Designing a nanobody against an Mrr-like N-terminal domain

The starting design is a 113-residue nanobody set against the Mrr-like N-terminal domain-containing restriction system protein of a Poribacteria bacterium. Every structure and binding outcome here is computed; nothing has been measured. Residues are numbered sequentially along each chain, not by an antibody convention.

Target sequence: MNQARLPTKAQLEDKIIEVLLKNRLKNGRDAYMSGPNIGRKIGTYRQPYNTRASDPLSRIHYDILRRLKNEGRVEHSERIGWRLTETEYNGLTLNE

Starting nanobody: QVQLQESGGGLVQAGGSLRLSCAASGNFSLSLGAGWYRQAPGKEREFVAAIGFLGNTKYADSVKGRFTISRDNAKNTVYLQMNSLKPEDTAVYYCASINGRYWGQGTQVTVSS

The two are predicted to dock like this:
Amino acid sequence: MNQARLPTKAQLEDKIIEVLLKNRLKNGRDAYMSGPNIGRKIGTYRQPYNTRASDPLSRIHYDILRRLKNEGRVEHSERIGWRLTETEYNGLTLNE
Amino acid sequence: QVQLQESGGGLVQAGGSLRLSCAASGNFSLSLGAGWYRQAPGKEREFVAAIGFLGNTKYADSVKGRFTISRDNAKNTVYLQMNSLKPEDTAVYYCASINGRYWGQGTQVTVSS
Repeated sequence: MNQARLPTKAQLEDKIIEVLLKNRLKNGRDAYMSGPNIGRKIGTYRQPYNTRASDPLSRIHYDILRRLKNEGRVEHSERIGWRLTETEYNGLTLNE
Repeated sequence: QVQLQESGGGLVQAGGSLRLSCAASGNFSLSLGAGWYRQAPGKEREFVAAIGFLGNTKYADSVKGRFTISRDNAKNTVYLQMNSLKPEDTAVYYCASINGRYWGQGTQVTVSS
């Protein structure tokens, strides 16, 4: 019997990191991505025009982003969005 | 549940070759990168090789020129080609995601004199 699987927070974390990594590679070192765009890219955010209430999954990436920030893996700039820290980027790309 | 599964270990004579494989479960992608580590009896686990998101590689000095890490994203698999094996390469070899969150159970490599 097949069981639908929801992504774990760890799997969503890895997807967020991948999305931010791809954004930096495409758009440069200084590029940020907004929280809503991150949610759309990882598939957890739904635009409210399709529903009258937020899907609880659509906000889970903010909890993950805050944890990643506290761990020094991402950074936030008010009203701009999120990006990888230099330390995280260098680890993922094996740069020193 | 995410699993990394190593294979390809075994017994080989010095000077021989082995190729290790590490396959990830379908819910996790090794595209962010992966690495190989090893632990010999009575020693701490040590870095062997890594491949990053861009495909660039790093090696421990003790294996440079002899080992090659590679990746097949379509198969969600990372490889370690080990050539010119020496008895000091004897260890349990572990695959890990590049962020260190996921580890395999290890595969034994034994190099006899």

All three binding loops meet the target. In CDR1, Phe28 and Leu32 lie against the target helix bearing Asp14 and Glu18. In CDR2, Phe53 and Leu54 reach Leu25 on that helix, while Ala50, Asn56 and Lys58 meet the target's tail around Leu94. In CDR3, Ile98 rests on the target's Leu92 and Leu94, Arg101 forms a salt bridge with Glu13, and Tyr102 hydrogen-bonds to Asp14. Each design below makes one edit to the current lead, the best design so far, and is compared with it.

1. What does G52I, in CDR2, do to the starting design? Prediction: The effect is strongly negative. Gly52 only grazes the target's Leu92 and Leu94, and with isoleucine there the binder has no reliable pose. Glycine may be what lets the loop lie close to the target, leaving no room for a side chain.

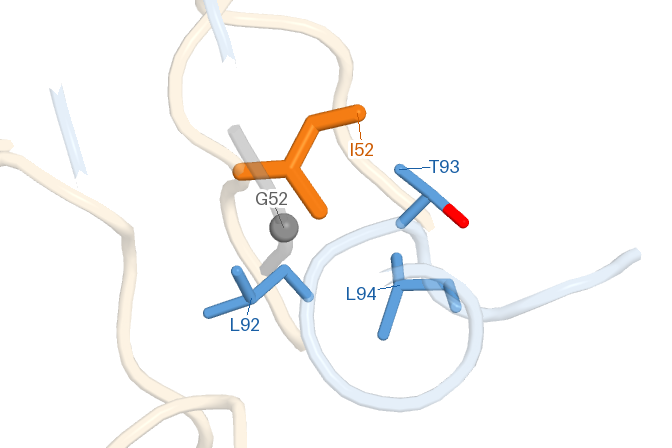
G52I near the target's Leu92, Thr93 and Leu94, with the old side chain in gray, the new one in orange and target residues in blue. In every panel, a dashed line is a polar contact in that particular model; some don't hold up in repeat predictions, and the text doesn't count them.

2. How does L54I, also in CDR2, compare? Prediction: Binding is expected to be about the same, so the current lead stays. Ile54 rests on the target's Leu25 and Thr93, just as Leu54 does. The two side chains are equally large and similarly nonpolar, and this spot seems indifferent to where they branch.

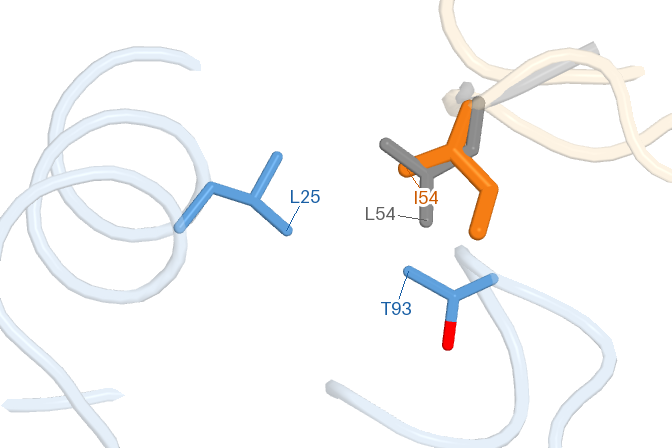
L54I with the target's Leu25 and Thr93.

3. What follows from L32D in CDR1? Prediction: This design is predicted to bind far worse. Leu32 lies against the target's Asp14 and Glu18, whereas the aspartate version cannot be placed with confidence. A shorter side chain probably gives up that packing, and its negative charge beside two acids may add repulsion.

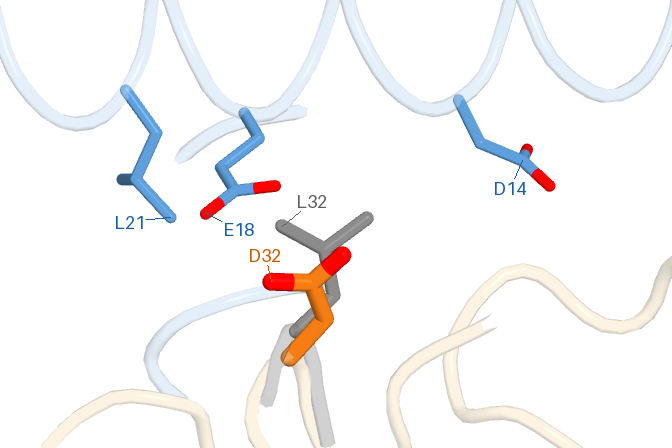
L32D with the target's Asp14, Glu18 and Leu21.

4. How does the complex respond to K58H in CDR2? Prediction: The edit is predicted to destabilize it. Lys58 lies along the target's Leu94 and Glu96 and forms a salt bridge with the latter. The His58 design yields no dependable pose. Histidine is shorter and mostly uncharged at neutral pH, so it is probably a poor substitute for lysine's reach and charge.

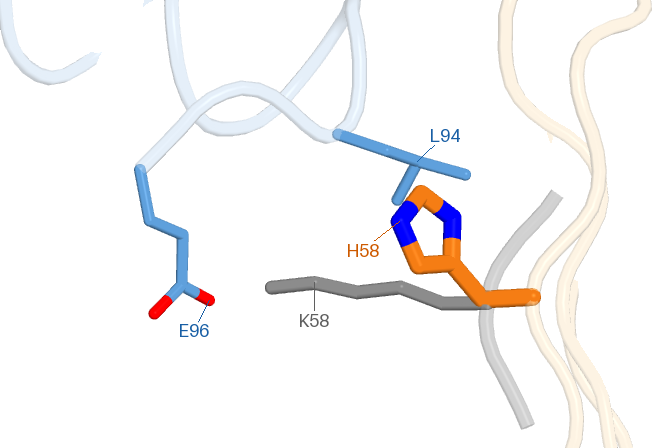
K58H with the target's Leu94 and Glu96.

5. What is the effect of L54A in CDR2? Prediction: The design is expected to be a weaker binder. Leu54 touches the target's Leu25 and Thr93, but Ala54 keeps no consistent contact. Taken with the isoleucine result, this suggests that the position needs enough nonpolar bulk to reach the target.

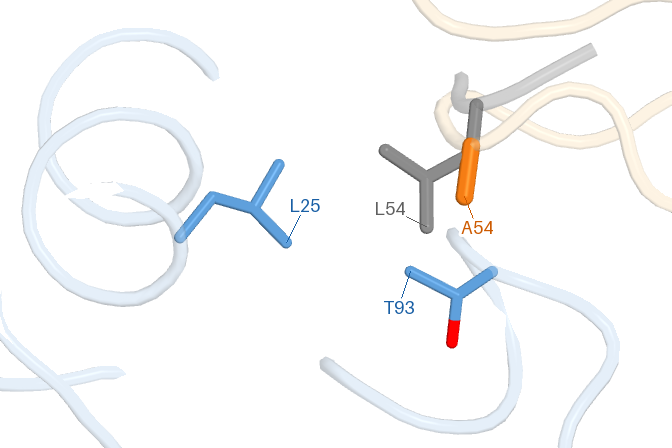
L54A with the target's Leu25 and Thr93.

6. How does F53M in CDR2 fare? Prediction: It is inferior by the score. Phe53 sits against the target's Leu21, Lys22 and Leu25, and its backbone hydrogen-bonds to that of Leu92. With methionine, the binder's placement becomes uncertain. A flexible chain may cover this helix face less well than a flat, rigid ring.

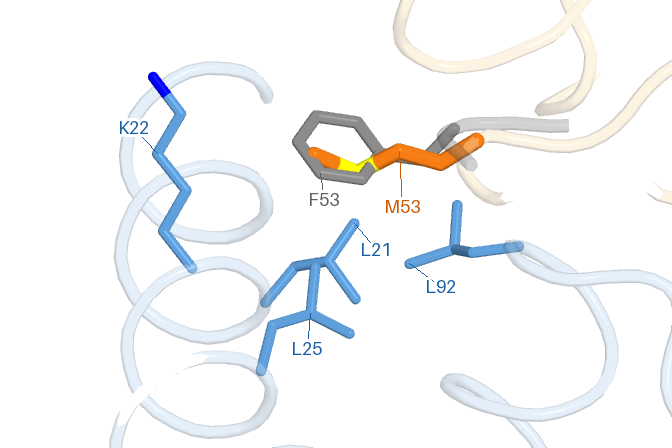
F53M with the target's Leu21, Lys22, Leu25 and Leu92.

7. What does F53L do at the same position? Prediction: The design is predicted to bind worse. Phenylalanine's contacts with the target's Leu21, Lys22, Leu25 and Leu92 again give way to an uncertain pose. Leucine and methionine are both hydrophobic, so that property alone appears insufficient, and the ring's size and shape probably matter.

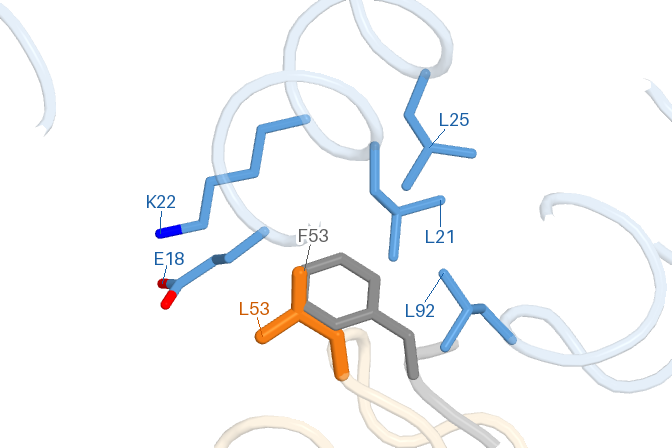
F53L with the target's Glu18, Leu21, Lys22, Leu25 and Leu92.

8. What happens with A50F in CDR2? Prediction: The effect is negative. Ala50 already touches the target's Leu94 with just a methyl group, and the Phe50 design has no trustworthy pose. The much larger ring probably crowds the space that Leu94 occupies.

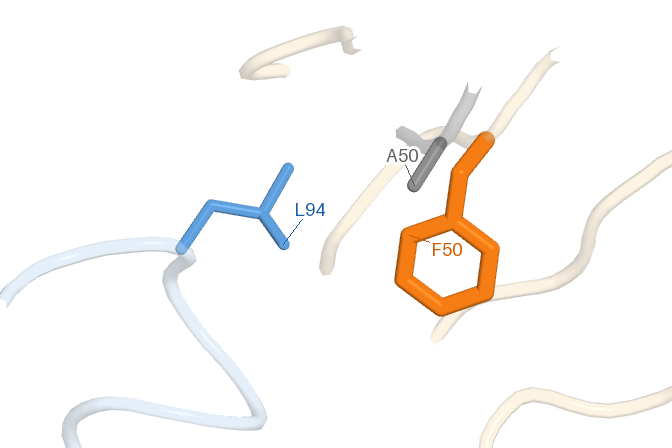
A50F with the target's Leu94.

9. How does I98Y in CDR3 compare? Prediction: It is predicted to bind better and becomes the current lead. Ile98 rests on the target's Leu92 and Leu94. Tyr98 keeps the Leu92 contact and hydrogen-bonds to Arg73 and Glu88. Its ring can preserve nonpolar packing while its hydroxyl reaches polar partners, which likely explains the gain. Elsewhere, the binder's Leu32 picks up Leu92, and Lys58 stops packing against Glu96.

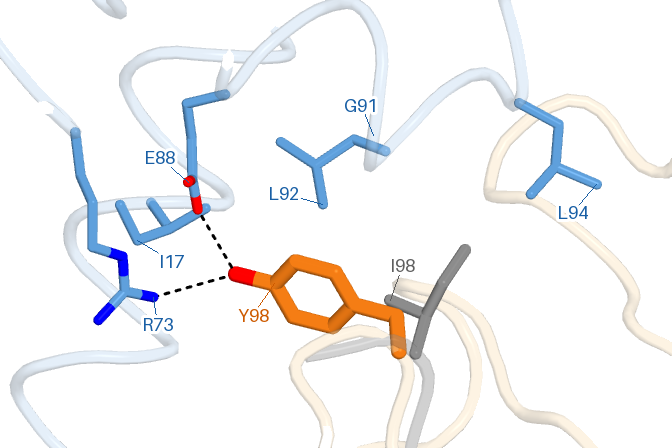
I98Y with the target's Ile17, Arg73, Glu88, Gly91, Leu92 and Leu94.

10. With Tyr98 in place, what does L32G in CDR1 do? Prediction: A weaker binder is expected. Leu32 now contacts the target's Asp14, Glu18 and Leu92, while Gly32 merely brushes Leu92. Glycine brings no charge, so the loss suggests that leucine's packing is valuable in itself.

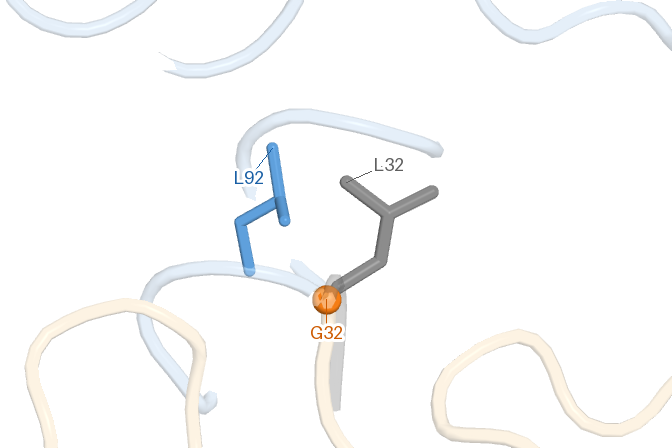
L32G with the target's Leu92, the old binder overlaid on the new pose.

11. What is the effect of F53Y in CDR2? Prediction: The edit is predicted to stabilize the complex, and it joins Tyr98 in the current lead. Like Phe53, Tyr53 lies on the target's Leu21 and Leu25 and keeps the backbone hydrogen bond with Leu92. It trades the Lys22 contact for packing and a hydrogen bond with Glu18. The benefit probably comes from retaining the ring while offering that acid a hydroxyl.

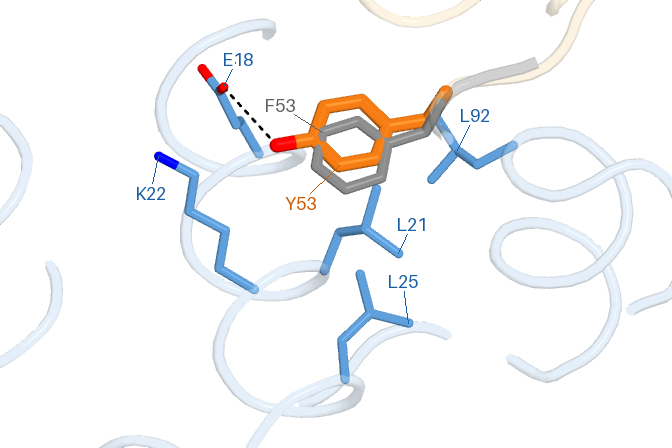
F53Y with the target's Glu18, Leu21, Lys22, Leu25 and Leu92.

12. How does N56Y in CDR2 fare? Prediction: The design is predicted to bind worse. In the current lead, Asn56 hydrogen-bonds to the target's Thr93 backbone and to Glu96, and lies against Leu94 and Glu96. Tyr56 only skims Thr93, Leu94 and Asn95, although the binder's Leu54 gains packing on Leu25. The bulky ring seems unable to put a hydrogen-bonding group where the tail can use it.

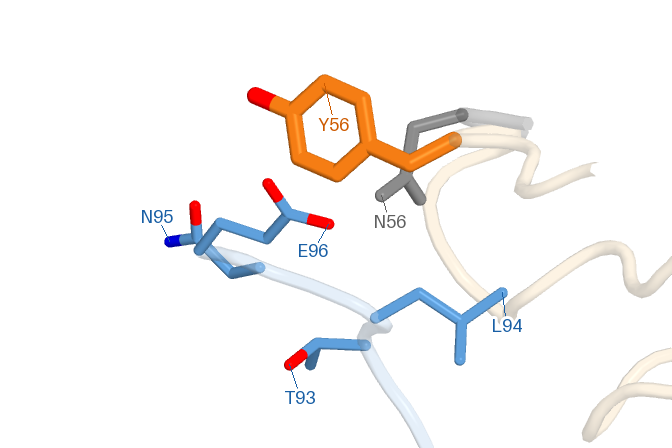
N56Y with the target's Thr93, Leu94, Asn95 and Glu96.

13. What follows from G52S in CDR2? Prediction: The effect is negative. Where Gly52 lightly touches the target's Leu92 and Leu94, Ser52 packs against Thr93 and Leu94, but the binder's Asn56 loses its hydrogen bond to the Thr93 backbone. Together with G52I, this suggests that even a small side chain disturbs the loop's fit.

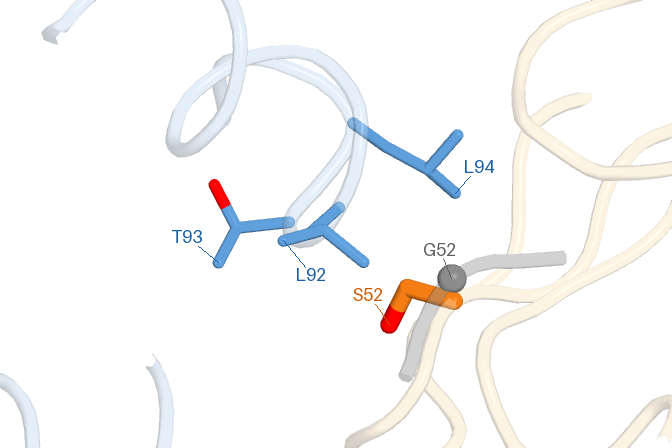
G52S with the target's Leu92, Thr93 and Leu94.

14. What does Y53E in CDR2 do? Prediction: It is expected to make a much weaker binder. Tyr53 covers the target's Glu18, Leu21 and Leu25 and hydrogen-bonds to Glu18, while the glutamate version has no reliable pose. The edit removes the ring and brings a negative charge toward an acid and two leucines, and both changes probably contribute.

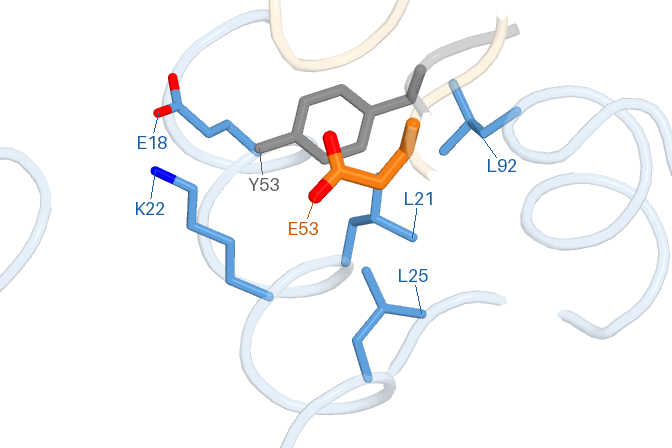
Y53E with the target's Glu18, Leu21, Lys22, Leu25 and Leu92.

15. How does N56K in CDR2 compare? Prediction: The effect is roughly neutral, so the current lead keeps Asn56. Lys56 gives up asparagine's hydrogen bonds to the target's Thr93 and Glu96, but bonds to the Leu94 backbone and still lies against that residue. Elsewhere, the binder's Asn27 gains a backbone hydrogen bond to Gln11 and Leu54 gains packing on Leu25, while Tyr98 stops packing on Glu88 and Arg101 nears the like-charged Arg67. These changes may cancel out. Unlike tyrosine, lysine preserves a bond to the tail's backbone, which may be what this position needs.

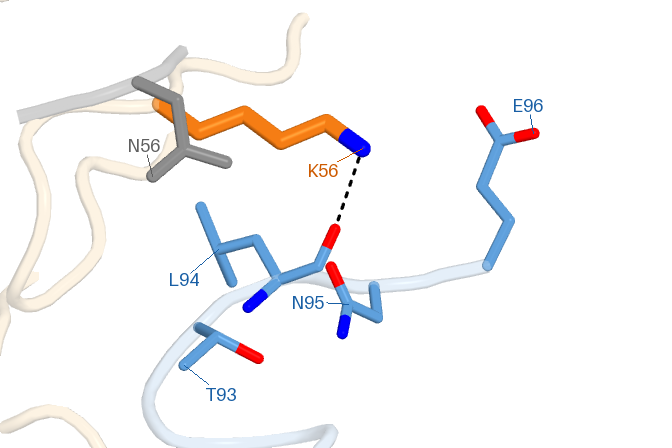
N56K with the target's Thr93, Leu94, Asn95 and Glu96.

16. What happens with S29V in CDR1? Prediction: The design is expected to be a stronger binder and becomes the current lead. Ser29 hardly meets the target's Asp14, whereas Val29 hydrogen-bonds to it through the backbone. The binder's Phe28 also gains a backbone bond to Asp14 and packing on Lys15, and Asn27 settles against Ala10, though Leu32 leaves Leu92. The valine side chain has no evident contact to explain the gain, so it may act by shaping the loop.

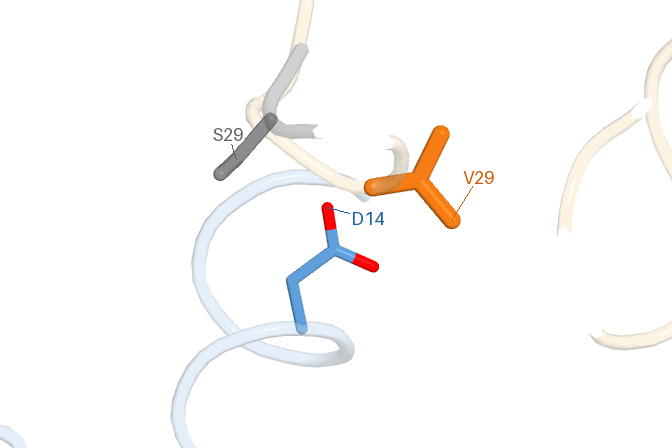
S29V with the target's Asp14.

17. What is the effect of L32V in CDR1? Prediction: The edit is predicted to destabilize the complex greatly. Leu32 now lies against the target's Asp14, Ile17 and Glu18, while Val32 contacts only Leu92. The binder also loses Asn27's packing on Ala10 and Phe28's backbone bond to Asp14. Aspartate, glycine and valine are all smaller than leucine, so its bulk and reach probably help seat CDR1 on the helix.

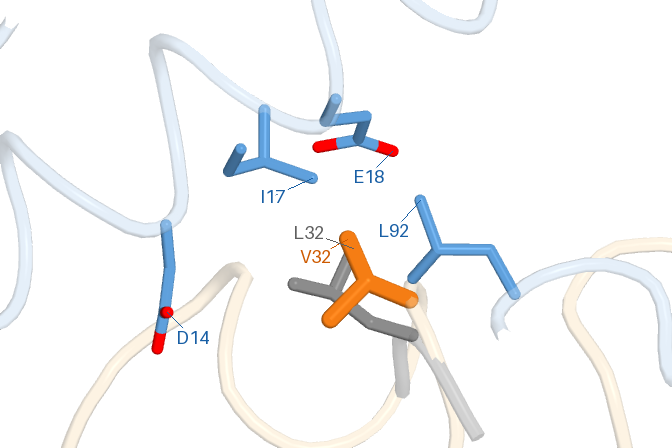
L32V with the target's Asp14, Ile17, Glu18 and Leu92.

The best design overall is design 16, which carries I98Y, F53Y and S29V. It is predicted to bind far better than the start, and its interface is modelled with confidence.

Final nanobody: QVQLQESGGGLVQAGGSLRLSCAASGNFVLSLGAGWYRQAPGKEREFVAAIGYLGNTKYADSVKGRFTISRDNAKNTVYLQMNSLKPEDTAVYYCASYNGRYWGQGTQVTVSS

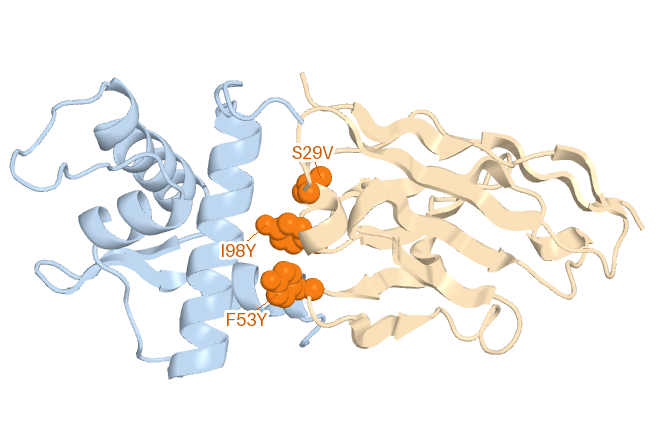
The whole final complex, with the target in pale blue, the binder in pale orange and the side chains that differ from the start as orange spheres.

Against this target, the predictions favor a binder that grips both the helix running through Asp14 and Leu25 and the stretch from Glu88 to Leu94. Tyrosine suits binder positions 53 and 98, where a ring can rest on the target's leucines while a hydroxyl reaches a charged neighbour: Glu18 for Tyr53, and Arg73 and Glu88 for Tyr98. In CDR1, the favored pairing is Leu32 against the helix and Val29 in a loop whose backbone bonds to Asp14.

Along the target's tail, the predictions favor keeping the binder's Ala50 and Gly52 small and retaining Lys58 over histidine. Position 56 takes asparagine or lysine, each able to bond to the target's backbone, and position 54 takes leucine or isoleucine to reach Leu25. They disfavor acidic side chains at 32 or 53 facing the target's Asp14 and Glu18, loss of the ring at 53, smaller residues at 32 or 54, added bulk at 50 or 52, and tyrosine at 56.